# Shaping an antibody against a nuclear transport factor 2 family protein

Target sequence: MPDNTVAENVRAAVQFYLDALYFGDVEGFRAVFHPRAQLYSATDGKLVNLNVNAYLDLVANRPSPQEKGDERQDEILALSVASPTTAHARVRDVYLPKRFIDDLTFVLVDGKWQIVSKVWHFDL

Starting antibody Fv: VH: QVQLVQSGAEVKKPGSSVKVSCKASGGIFTDYYISWVRQAPGQGLEWMGRIDPKDGKTNYAQKFQGRVTITADKSTSTAYMELSSLRSEDTAVYYCARSNPKEELNGNTLDYWGQGTLVTVSS VL: DIQMTQSPSSVSASVGDRVTITCRASQGIDDYLAWYQQTPGKAPKLLIYAASFLQSGVPSRFSGSGSGTDFTLTISSLQPEDFATYYCQQVLIPPFTFGPGTKVDIK

This is the structural model for those sequences.
């Protein structure tokens, strides 16, 4: 059974991810994603696959939600620490008019909880 | 008004290199990315790479990795593309083009283009 | 790299015709697609960004639609200045590849 400290550390990593989204913090994403992470979506039935470098490029090439004046609407919907080295979070976030649900899989590597998988869906 | 003005046509021998300039005006040079796109005679458009003039970071298509160098001079608002080890297949019009990373819907879209620079590689 | 295809490769049309050009990506790119027009001897010109948004100064007879892998550019009533080659480009994942182009010729 994970103790409160482990769950708090994962929740902090998830919150850090949500902050990086809202502020468009490229270096924050570089820190919270494992370099080998993969990102997937099939919102319209067609698979999108990004590696971390492609995702950082996307973030750098658009205004952040904060810069565009989006109201912050993020939320942790679910958090699970499944083992000493694995965790999962489901979050809501926005890049208006797109509204996202992200599924994040974390691993503990070298004492840091890092995202190795992001799977998302958005609605308009 | 936004304008990208490129250097003049070049004739080069195989094995040499070429450096094409792209002078930007209208707007703040460091707010925009500069991309290079080429077009061989009678052919389509081919993306080569891009630079962020603010910090000099580049991204190159794998096909050109090792042969292309894109640079920017903030003091003259000018970007450069240098292509080395030229071959006859490198004969093309080379365009610079600009994107705005702060554009809400698509910061990688090329909204303004230079006039193009013909580079002819022949022996 | 993401492969982009276009159809048709060319079309002959008359002033006033409706022209439809399609573009397909080899994987999902959501709405990260741009359309460009190139007249002979000139640089490309941006028409559509984010699959469906009209660039400033572009006539309203141009429209774009689609998402995912399949995209369409439509010219509702062809004008003399619209005889050109049209390129799509995916702008999600570097290298930002272009389609091979669709040439629209006067009939």
């Amino acid at each position: 059974m994970p103790d409160n400290t482990v769950a708090e550390n994962v929740r902090a990593a998830v919150q850090f991810y949500l902050d990086a989204l809202y502020f468009g913090d490229v270096e924050g994403f570089r820190a919270v994603f494992h370099p080998r992470a993969q990102l997937y979506s099939a919102t319209d039935g067609k698979l999108v696959n990004l590696n971390v470098n492609a995702y950082l490029d996307l973030v750098a090439n658009r205004p952040s939600p904060q810069e565009k004046g989006d109201e912050r609407q993020d939320e942790i919907l679910a958090l699970s620490v499944a083992s000493p080295t694995t965790a999962h979070a489901r979050v809501r976030d926005v890049y208006l008019p797109k509204r996202f649900i992200d599924d994040l899989t974390f691993v503990l590597v070298d004492g840091k909880w890092q995202i190795v998988s992001k799977v998302w869906h958005f609605d308009l | 008004q936004v304008q990208l003005v490129q250097s003049g046509a070049e004739v080069k021998k195989p094995g040499s290199s070429v450096k094409v300039s792209c002078k930007a005006s209208g707007g703040i040079f460091t707010d925009y990315y500069i991309s290079w796109v080429r077009q061989a005679p009678g052919q389509g458009l081919e993306w080569m790479g891009r630079i962020d003039p603010k910090d000099g970071k580049t991204n190159y298509a794998q096909k050109f990795q090792g042969r292309v160098t894109i640079t920017a001079d903030k003091s003259t608002s000018t970007a450069y593309m240098e292509l080395s080890s030229l071959r006859s297949e490198d004969t093309a019009v080379y365009y610079c083009a600009r994107s705005n990373p702060k554009e809400e819907l698509n910061g990688n879209t090329l909204d303004y283009w230079g006039q193009g620079t013909l580079v002819t590689v022949s022996s | 790299d993401i492969q982009m295809t276009q159809s048709p490769s060319s079309v002959s049309a008359s002033v006033g015709d409706r022209v439809t050009i399609t573009c397909r990506a080899s994987q999902g790119i959501d709405d990260y697609l741009a359309w460009y027009q190139q007249t002979p001897g000139k640089a490309p010109k941006l028409l559509i960004y984010a699959a469906s948004f009209l660039q400033s100064g572009v006539p309203s007879r141009f429209s774009g639609s689609g998402s995912g892998t399949d995209f369409t550019l439509t010219i509702s009533s062809l004008q003399p200045e619209d005889f050109a080659t049209y390129y799509c480009q995916q702008v999600l994942i570097p290298p930002f590849t272009f389609g091979p182009g669709t040439k629209v010729d006067i009939k």

The target was a nuclear transport factor 2 family protein from Alphaproteobacteria. The antibody's light chain (LC) lay across a loop bearing D44, K46 and L47, a strand bearing V48 and L50, and the helix residue L58. Its heavy chain (HC) faced a more polar stretch running from D57 and N61, through R62 and P63, to E67 and K68.

Antibody residues always carry an HC or LC label here, and unlabelled residues belong to the target. Numbering is sequential along each chain. All structures and outcomes were predicted by computer, and none was tested experimentally. Each variant was made from the running best, initially the starting antibody.

## The helices and the CDRs facing them

HC K102M, in CDR-H3, was disfavored by the calculation. The lysine had formed a salt bridge with E67, whereas methionine rested against P63. A nonpolar contact apparently could not make up for the charge pair, and the lysine stayed.

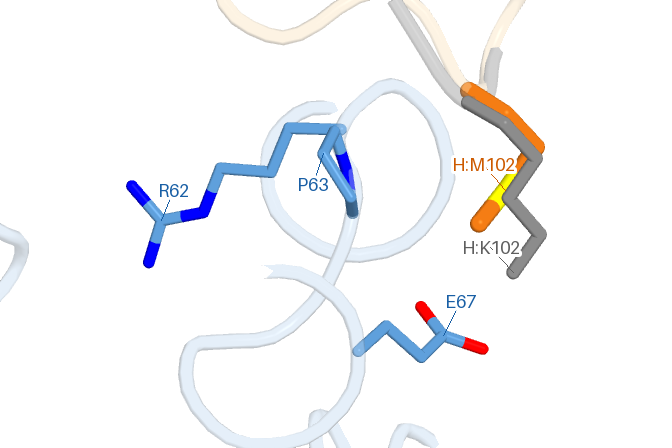
HC K102M beside target R62, P63 and E67, with the old side chain in gray, the new one in orange and target residues in blue. The close-ups each come from a single predicted structure, whose polar contacts are dashed; the text counts only contacts that most of the models share.

LC Y32R, in CDR-L1, was predicted to be severely damaging. The tyrosine had packed against L58, but with arginine the antibody could not be placed reliably on the target. A charged group may be a poor substitute for an aromatic ring beside a leucine.

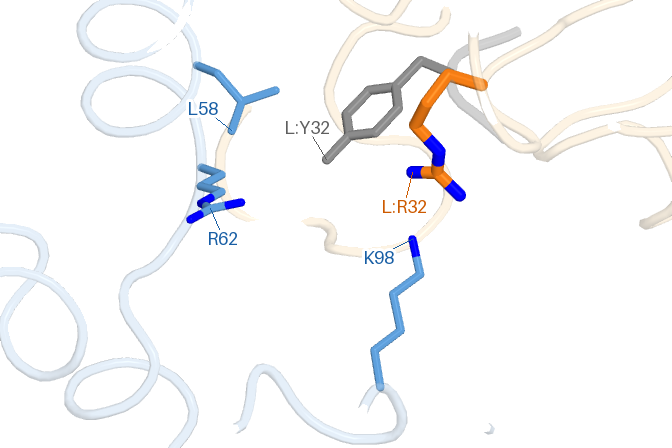
LC Y32R with target L58, R62 and K98.

The calculation strongly favored HC Y33K, in CDR-H1, which became the running best. Like the tyrosine before it, lysine lay against N61 and hydrogen bonded to it, while HC N108 lost its own hydrogen bond to that residue. A flexible donor is a reasonable partner for an asparagine, but these contacts do not explain so large a gain.

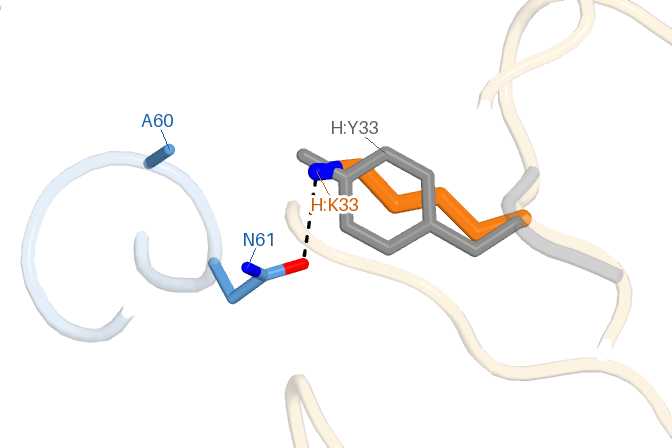
HC Y33K next to target A60 and N61.

## Around V48 and D57

Together, LC D30L and LC P94L were predicted to be advantageous, and both were carried forward. The aspartate had sat near the similarly charged D44. Leucine removed that pairing and packed against V48, a plausible source of the gain. In CDR-L3, LC L94 only grazed D57, where the proline had made firmer contact.

Elsewhere, LC S67 settled against D44, while LC Q27 lost its hydrogen bond to the N49 backbone, LC D31 its salt bridge to K98, and LC L92 its contact with L58. Neither mutation was tried alone, so the credit belongs to the pair.

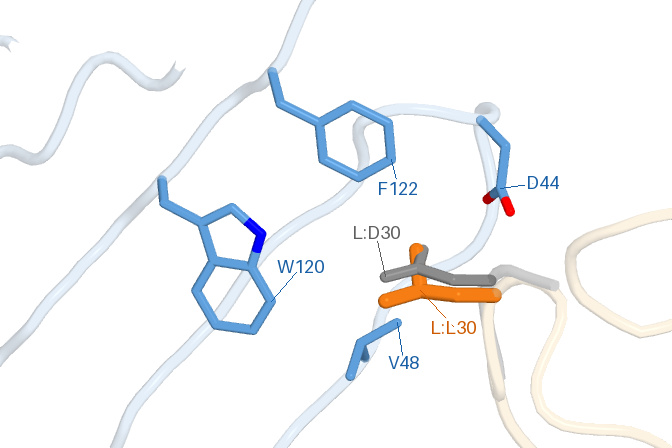
LC D30L among target D44, V48, W120 and F122.

Combining HC R50L with LC I29R was strongly disfavored. HC R50 had formed a salt bridge with D57, and LC I29 had only brushed V48. The variant gave no dependable complex to inspect. Losing the charge pair could have been responsible, as could disturbing CDR-L1 with a long, charged side chain.

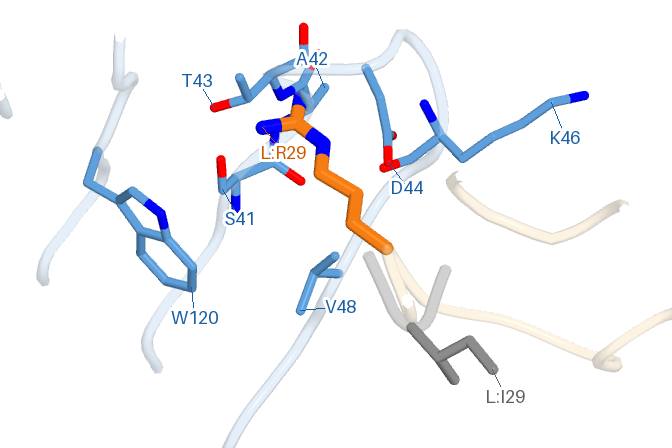
LC I29R superimposed on the earlier design's pose, near target D44, K46, V48 and W120.

A variant with HC G107D, HC N108R, LC G28Y and LC Y32W was predicted to be highly damaging. Previously, HC G107 had skimmed N61, HC N108 had packed against it, LC G28 had shared a backbone hydrogen bond with L47, and LC Y32 had leaned on L58. Every replacement was larger, so crowding is plausible, but the new binding arrangement was too uncertain to show a cause.

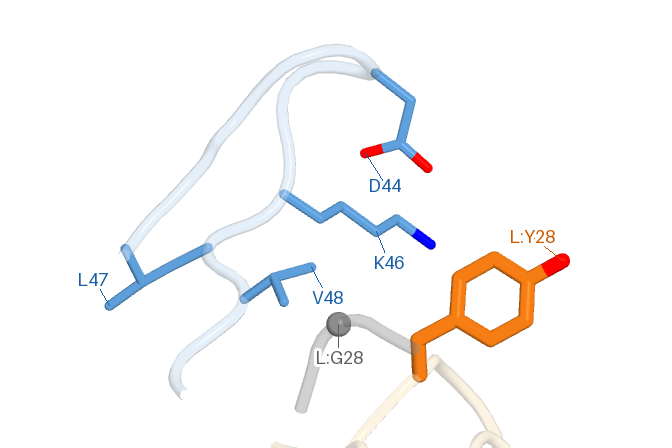
LC G28Y with target D44, K46, L47 and V48.

The calculation also heavily disfavored HC K57Q with LC I29Y. Glutamine removed a positive charge that had been close to the target's R30, while tyrosine added bulk where isoleucine had lightly touched V48. No trustworthy pose emerged. Both variants that altered LC I29 fared badly, hinting that it supports its loop, though each included another mutation.

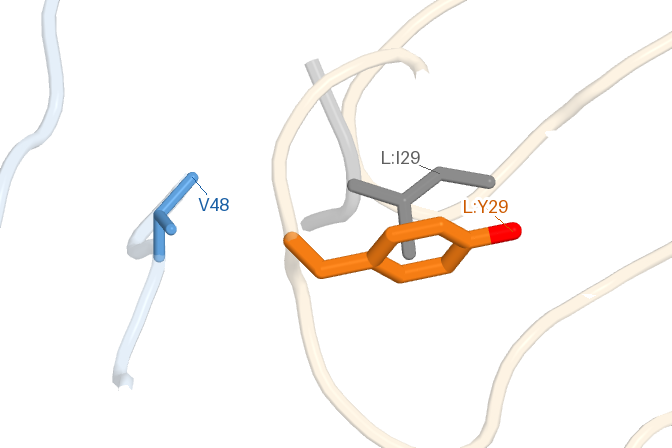
LC I29Y beside target V48.

## Backbone contacts and the L50–L58 patch

HC P101V was disfavored and set aside. Valine still packed against N61, but the backbone hydrogen bond to R62 disappeared, and a new hydrogen bond from LC T69 to K46 did not compensate. Proline's ring restricts the main chain, and it may have held CDR-H3 in the shape needed to meet R62.

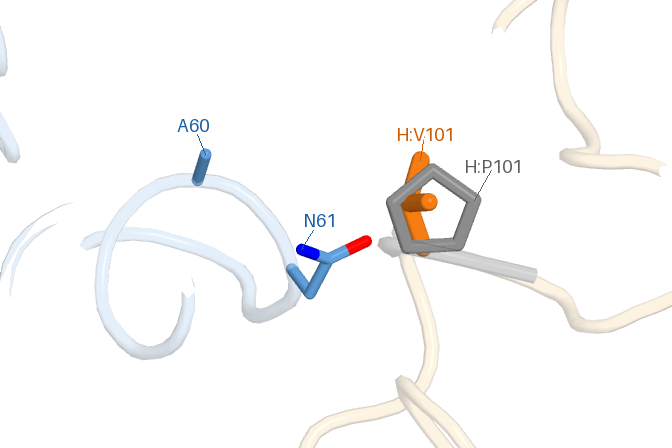
HC P101V with target A60 and N61.

The combination of HC E103S, HC L105Y, LC F53R and LC L92I was favored and became the running best. LC L92 had packed against L50, whereas isoleucine reached both L50 and L58, although neighboring LC I93 lost contact with A54. HC S103, like the glutamate, stayed at the fringe of N61, R62 and P63. HC Y105 gained a faint contact with P97, and LC position 53 made no lasting contact before or after.

A better fit between the hydrophobic side chains is an appealing explanation, but the contribution of LC L92I was not isolated.

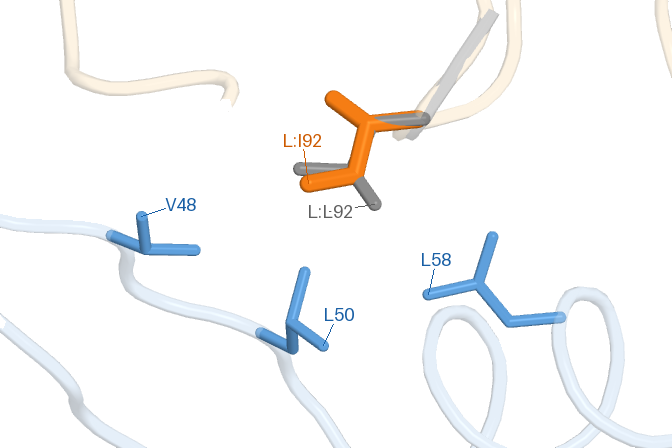
LC L92I with target V48, L50 and L58.

LC G28I was predicted to do serious damage. Isoleucine packed against K46, but the glycine's backbone hydrogen bond with L47 was gone, and the framework residues LC S67 and LC G68 lost their hold on D44. New contacts from HC K102 to E67 and from HC N108 to D57 did not offset this. Having no side chain probably let glycine bring the backbones close together.

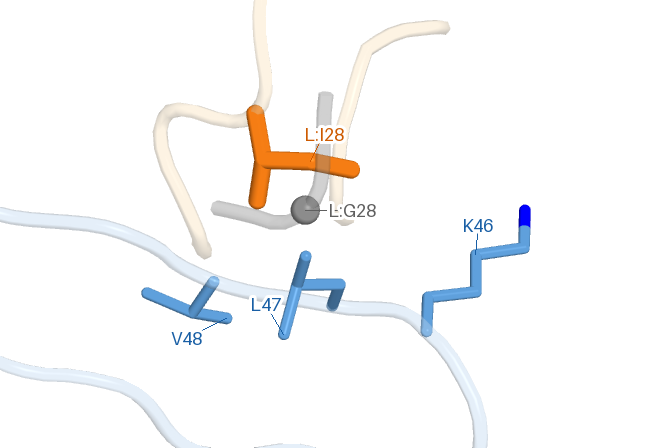
LC G28I next to target K46, L47 and V48.

## CDR-H3 and its neighbors along N61 to K68

HC K33H, HC K102W, HC S103M and HC E104Q were strongly disfavored as a group. HC K33 had hydrogen bonded to N61, HC S103 had been peripheral, and HC K102 and HC E104 had formed salt bridges with E67 and K68, respectively. The prediction did not settle on a credible complex. Removing the complementary charges is a likely contributor, though it cannot be separated from the other changes.

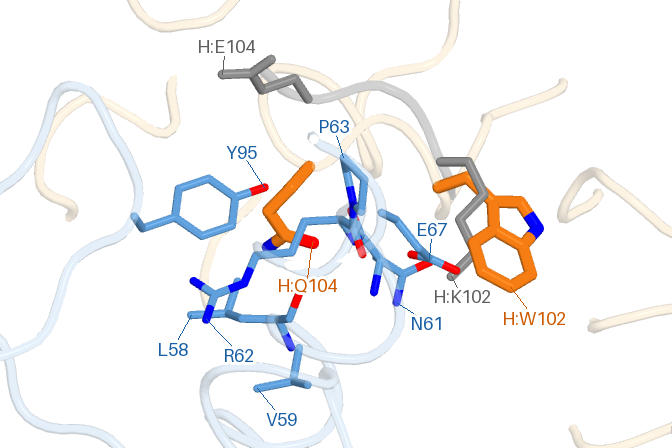
HC E104Q and HC K102W superimposed on the earlier design's pose, near target N61, R62, P63, E67 and Y95.

A variant carrying HC S103L, HC E104F, HC G107Y and LC L30R was predicted to be very damaging. The antibody adopted a different pose, giving up the contacts of HC E104 with P63 and K68 and of LC L30 with V48. Both new aromatic rings lay against F16 and A31, LC R30 formed a salt bridge with D19, and HC L103 found no consistent partner. Reasonable-looking contacts on another surface did not make a better design.

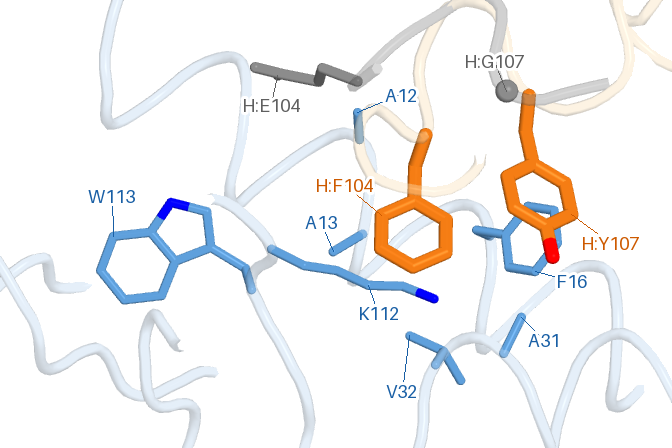
HC E104F and HC G107Y, with the two binders superimposed, near target A12, A13, F16, A31, V32 and K112.

The calculation strongly disfavored HC E104K, HC G107R, LC L30V and LC F96I together. Reversing the charge of HC E104 removed the K68 salt bridge and left only a glancing contact with P63. HC R107 packed against N61, and LC V30 met F122 in place of V48. LC I96 lost the phenylalanine's light touch on D57, while LC L94 pressed closer to that aspartate. The broken charge pair may have outweighed the added packing.

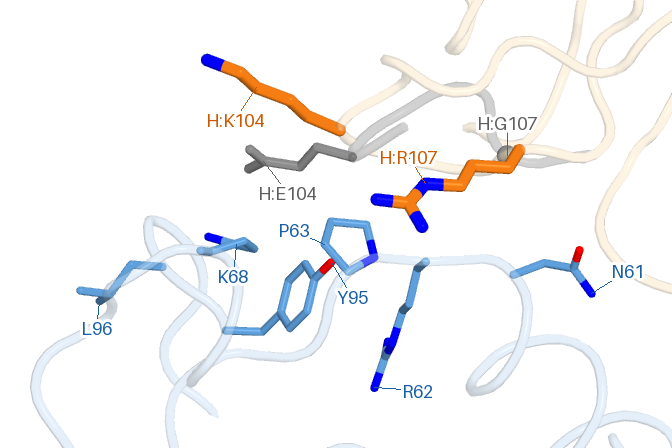
HC E104K and HC G107R with target N61, R62, P63 and K68.

HC P101H, HC Y105W, LC I92M and LC F96P were jointly predicted to be damaging. Histidine only skimmed A60 and N61 and lacked the backbone bond to R62. HC W105 and LC P96 lost their predecessors' faint contacts with P97 and D57, and LC S67 no longer packed against D44. Methionine did reach V48 as well as L50 and L58, and HC N108 and LC L94 gained contacts with D57. As with HC P101V, the missing backbone bond may have mattered more than the gains.

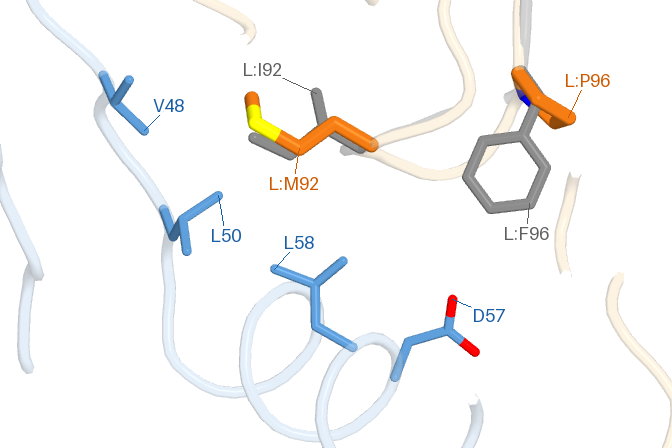
LC I92M and LC F96P with target V48, L50, D57 and L58.

The set HC P101V, HC E104Y, HC G107N and LC I92L was disfavored by a wide margin. Tyrosine lay against P63 and Y95, and asparagine packed against N61 and hydrogen bonded to its backbone. However, the R62 backbone bond and the K68 salt bridge were both lost, LC L92 no longer reached L58, and LC S67 stopped packing against D44. Several of these losses probably added up.

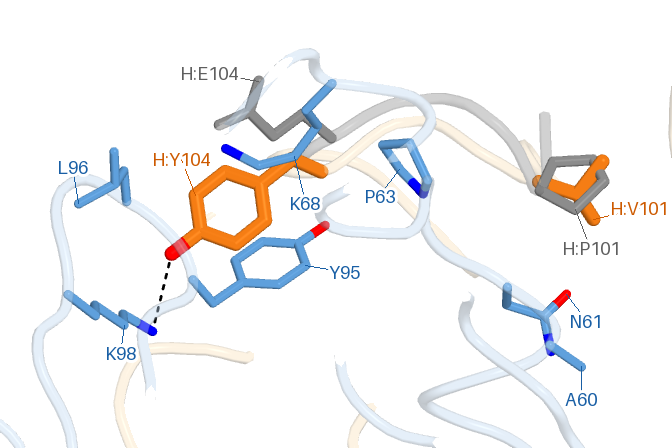
HC E104Y and HC P101V with target N61, P63, K68 and Y95.

## The interface as a whole

The best design overall carried HC Y33K, HC E103S, HC L105Y, LC D30L, LC F53R, LC L92I and LC P94L. It was strongly favored over the starting antibody, and its interface was predicted with confidence.

Final sequence: VH: QVQLVQSGAEVKKPGSSVKVSCKASGGIFTDYKISWVRQAPGQGLEWMGRIDPKDGKTNYAQKFQGRVTITADKSTSTAYMELSSLRSEDTAVYYCARSNPKSEYNGNTLDYWGQGTLVTVSS VL: DIQMTQSPSSVSASVGDRVTITCRASQGILDYLAWYQQTPGKAPKLLIYAASRLQSGVPSRFSGSGSGTDFTLTISSLQPEDFATYYCQQVIILPFTFGPGTKVDIK

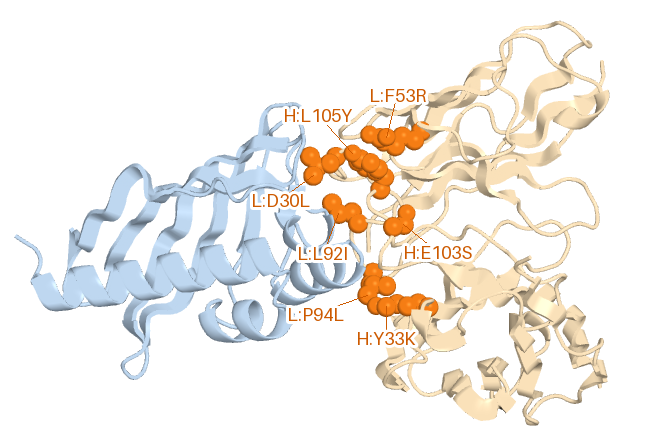
The final complex, with the target in pale blue, the antibody in pale orange and side chains that differ from the start as orange spheres.

On the polar side of the site, the predictions favor complementary charges: HC R50 opposite D57, HC K102 opposite E67 and HC E104 opposite K68. Of these, only HC K102 was tested alone. At N61 they prefer lysine to tyrosine as the hydrogen-bonding partner at HC position 33, alongside HC P101 and its backbone bond to R62.

On the hydrophobic side, they favor a design with aliphatic side chains, LC L30 on V48, LC I92 on L50 and L58, and LC I93 on L50, plus the aromatic LC Y32 on L58. Beside the target's D44–L47 loop they favor glycine at LC position 28, with the framework contacts to D44 intact.

The changes to avoid, by these predictions, are added bulk at LC G28, arginine at LC Y32, and probably large replacements for LC I29 or HC G107. Variants that traded the CDR-H3 salt bridges, or the backbone bonds to L47 or R62, for other contacts were consistently disfavored.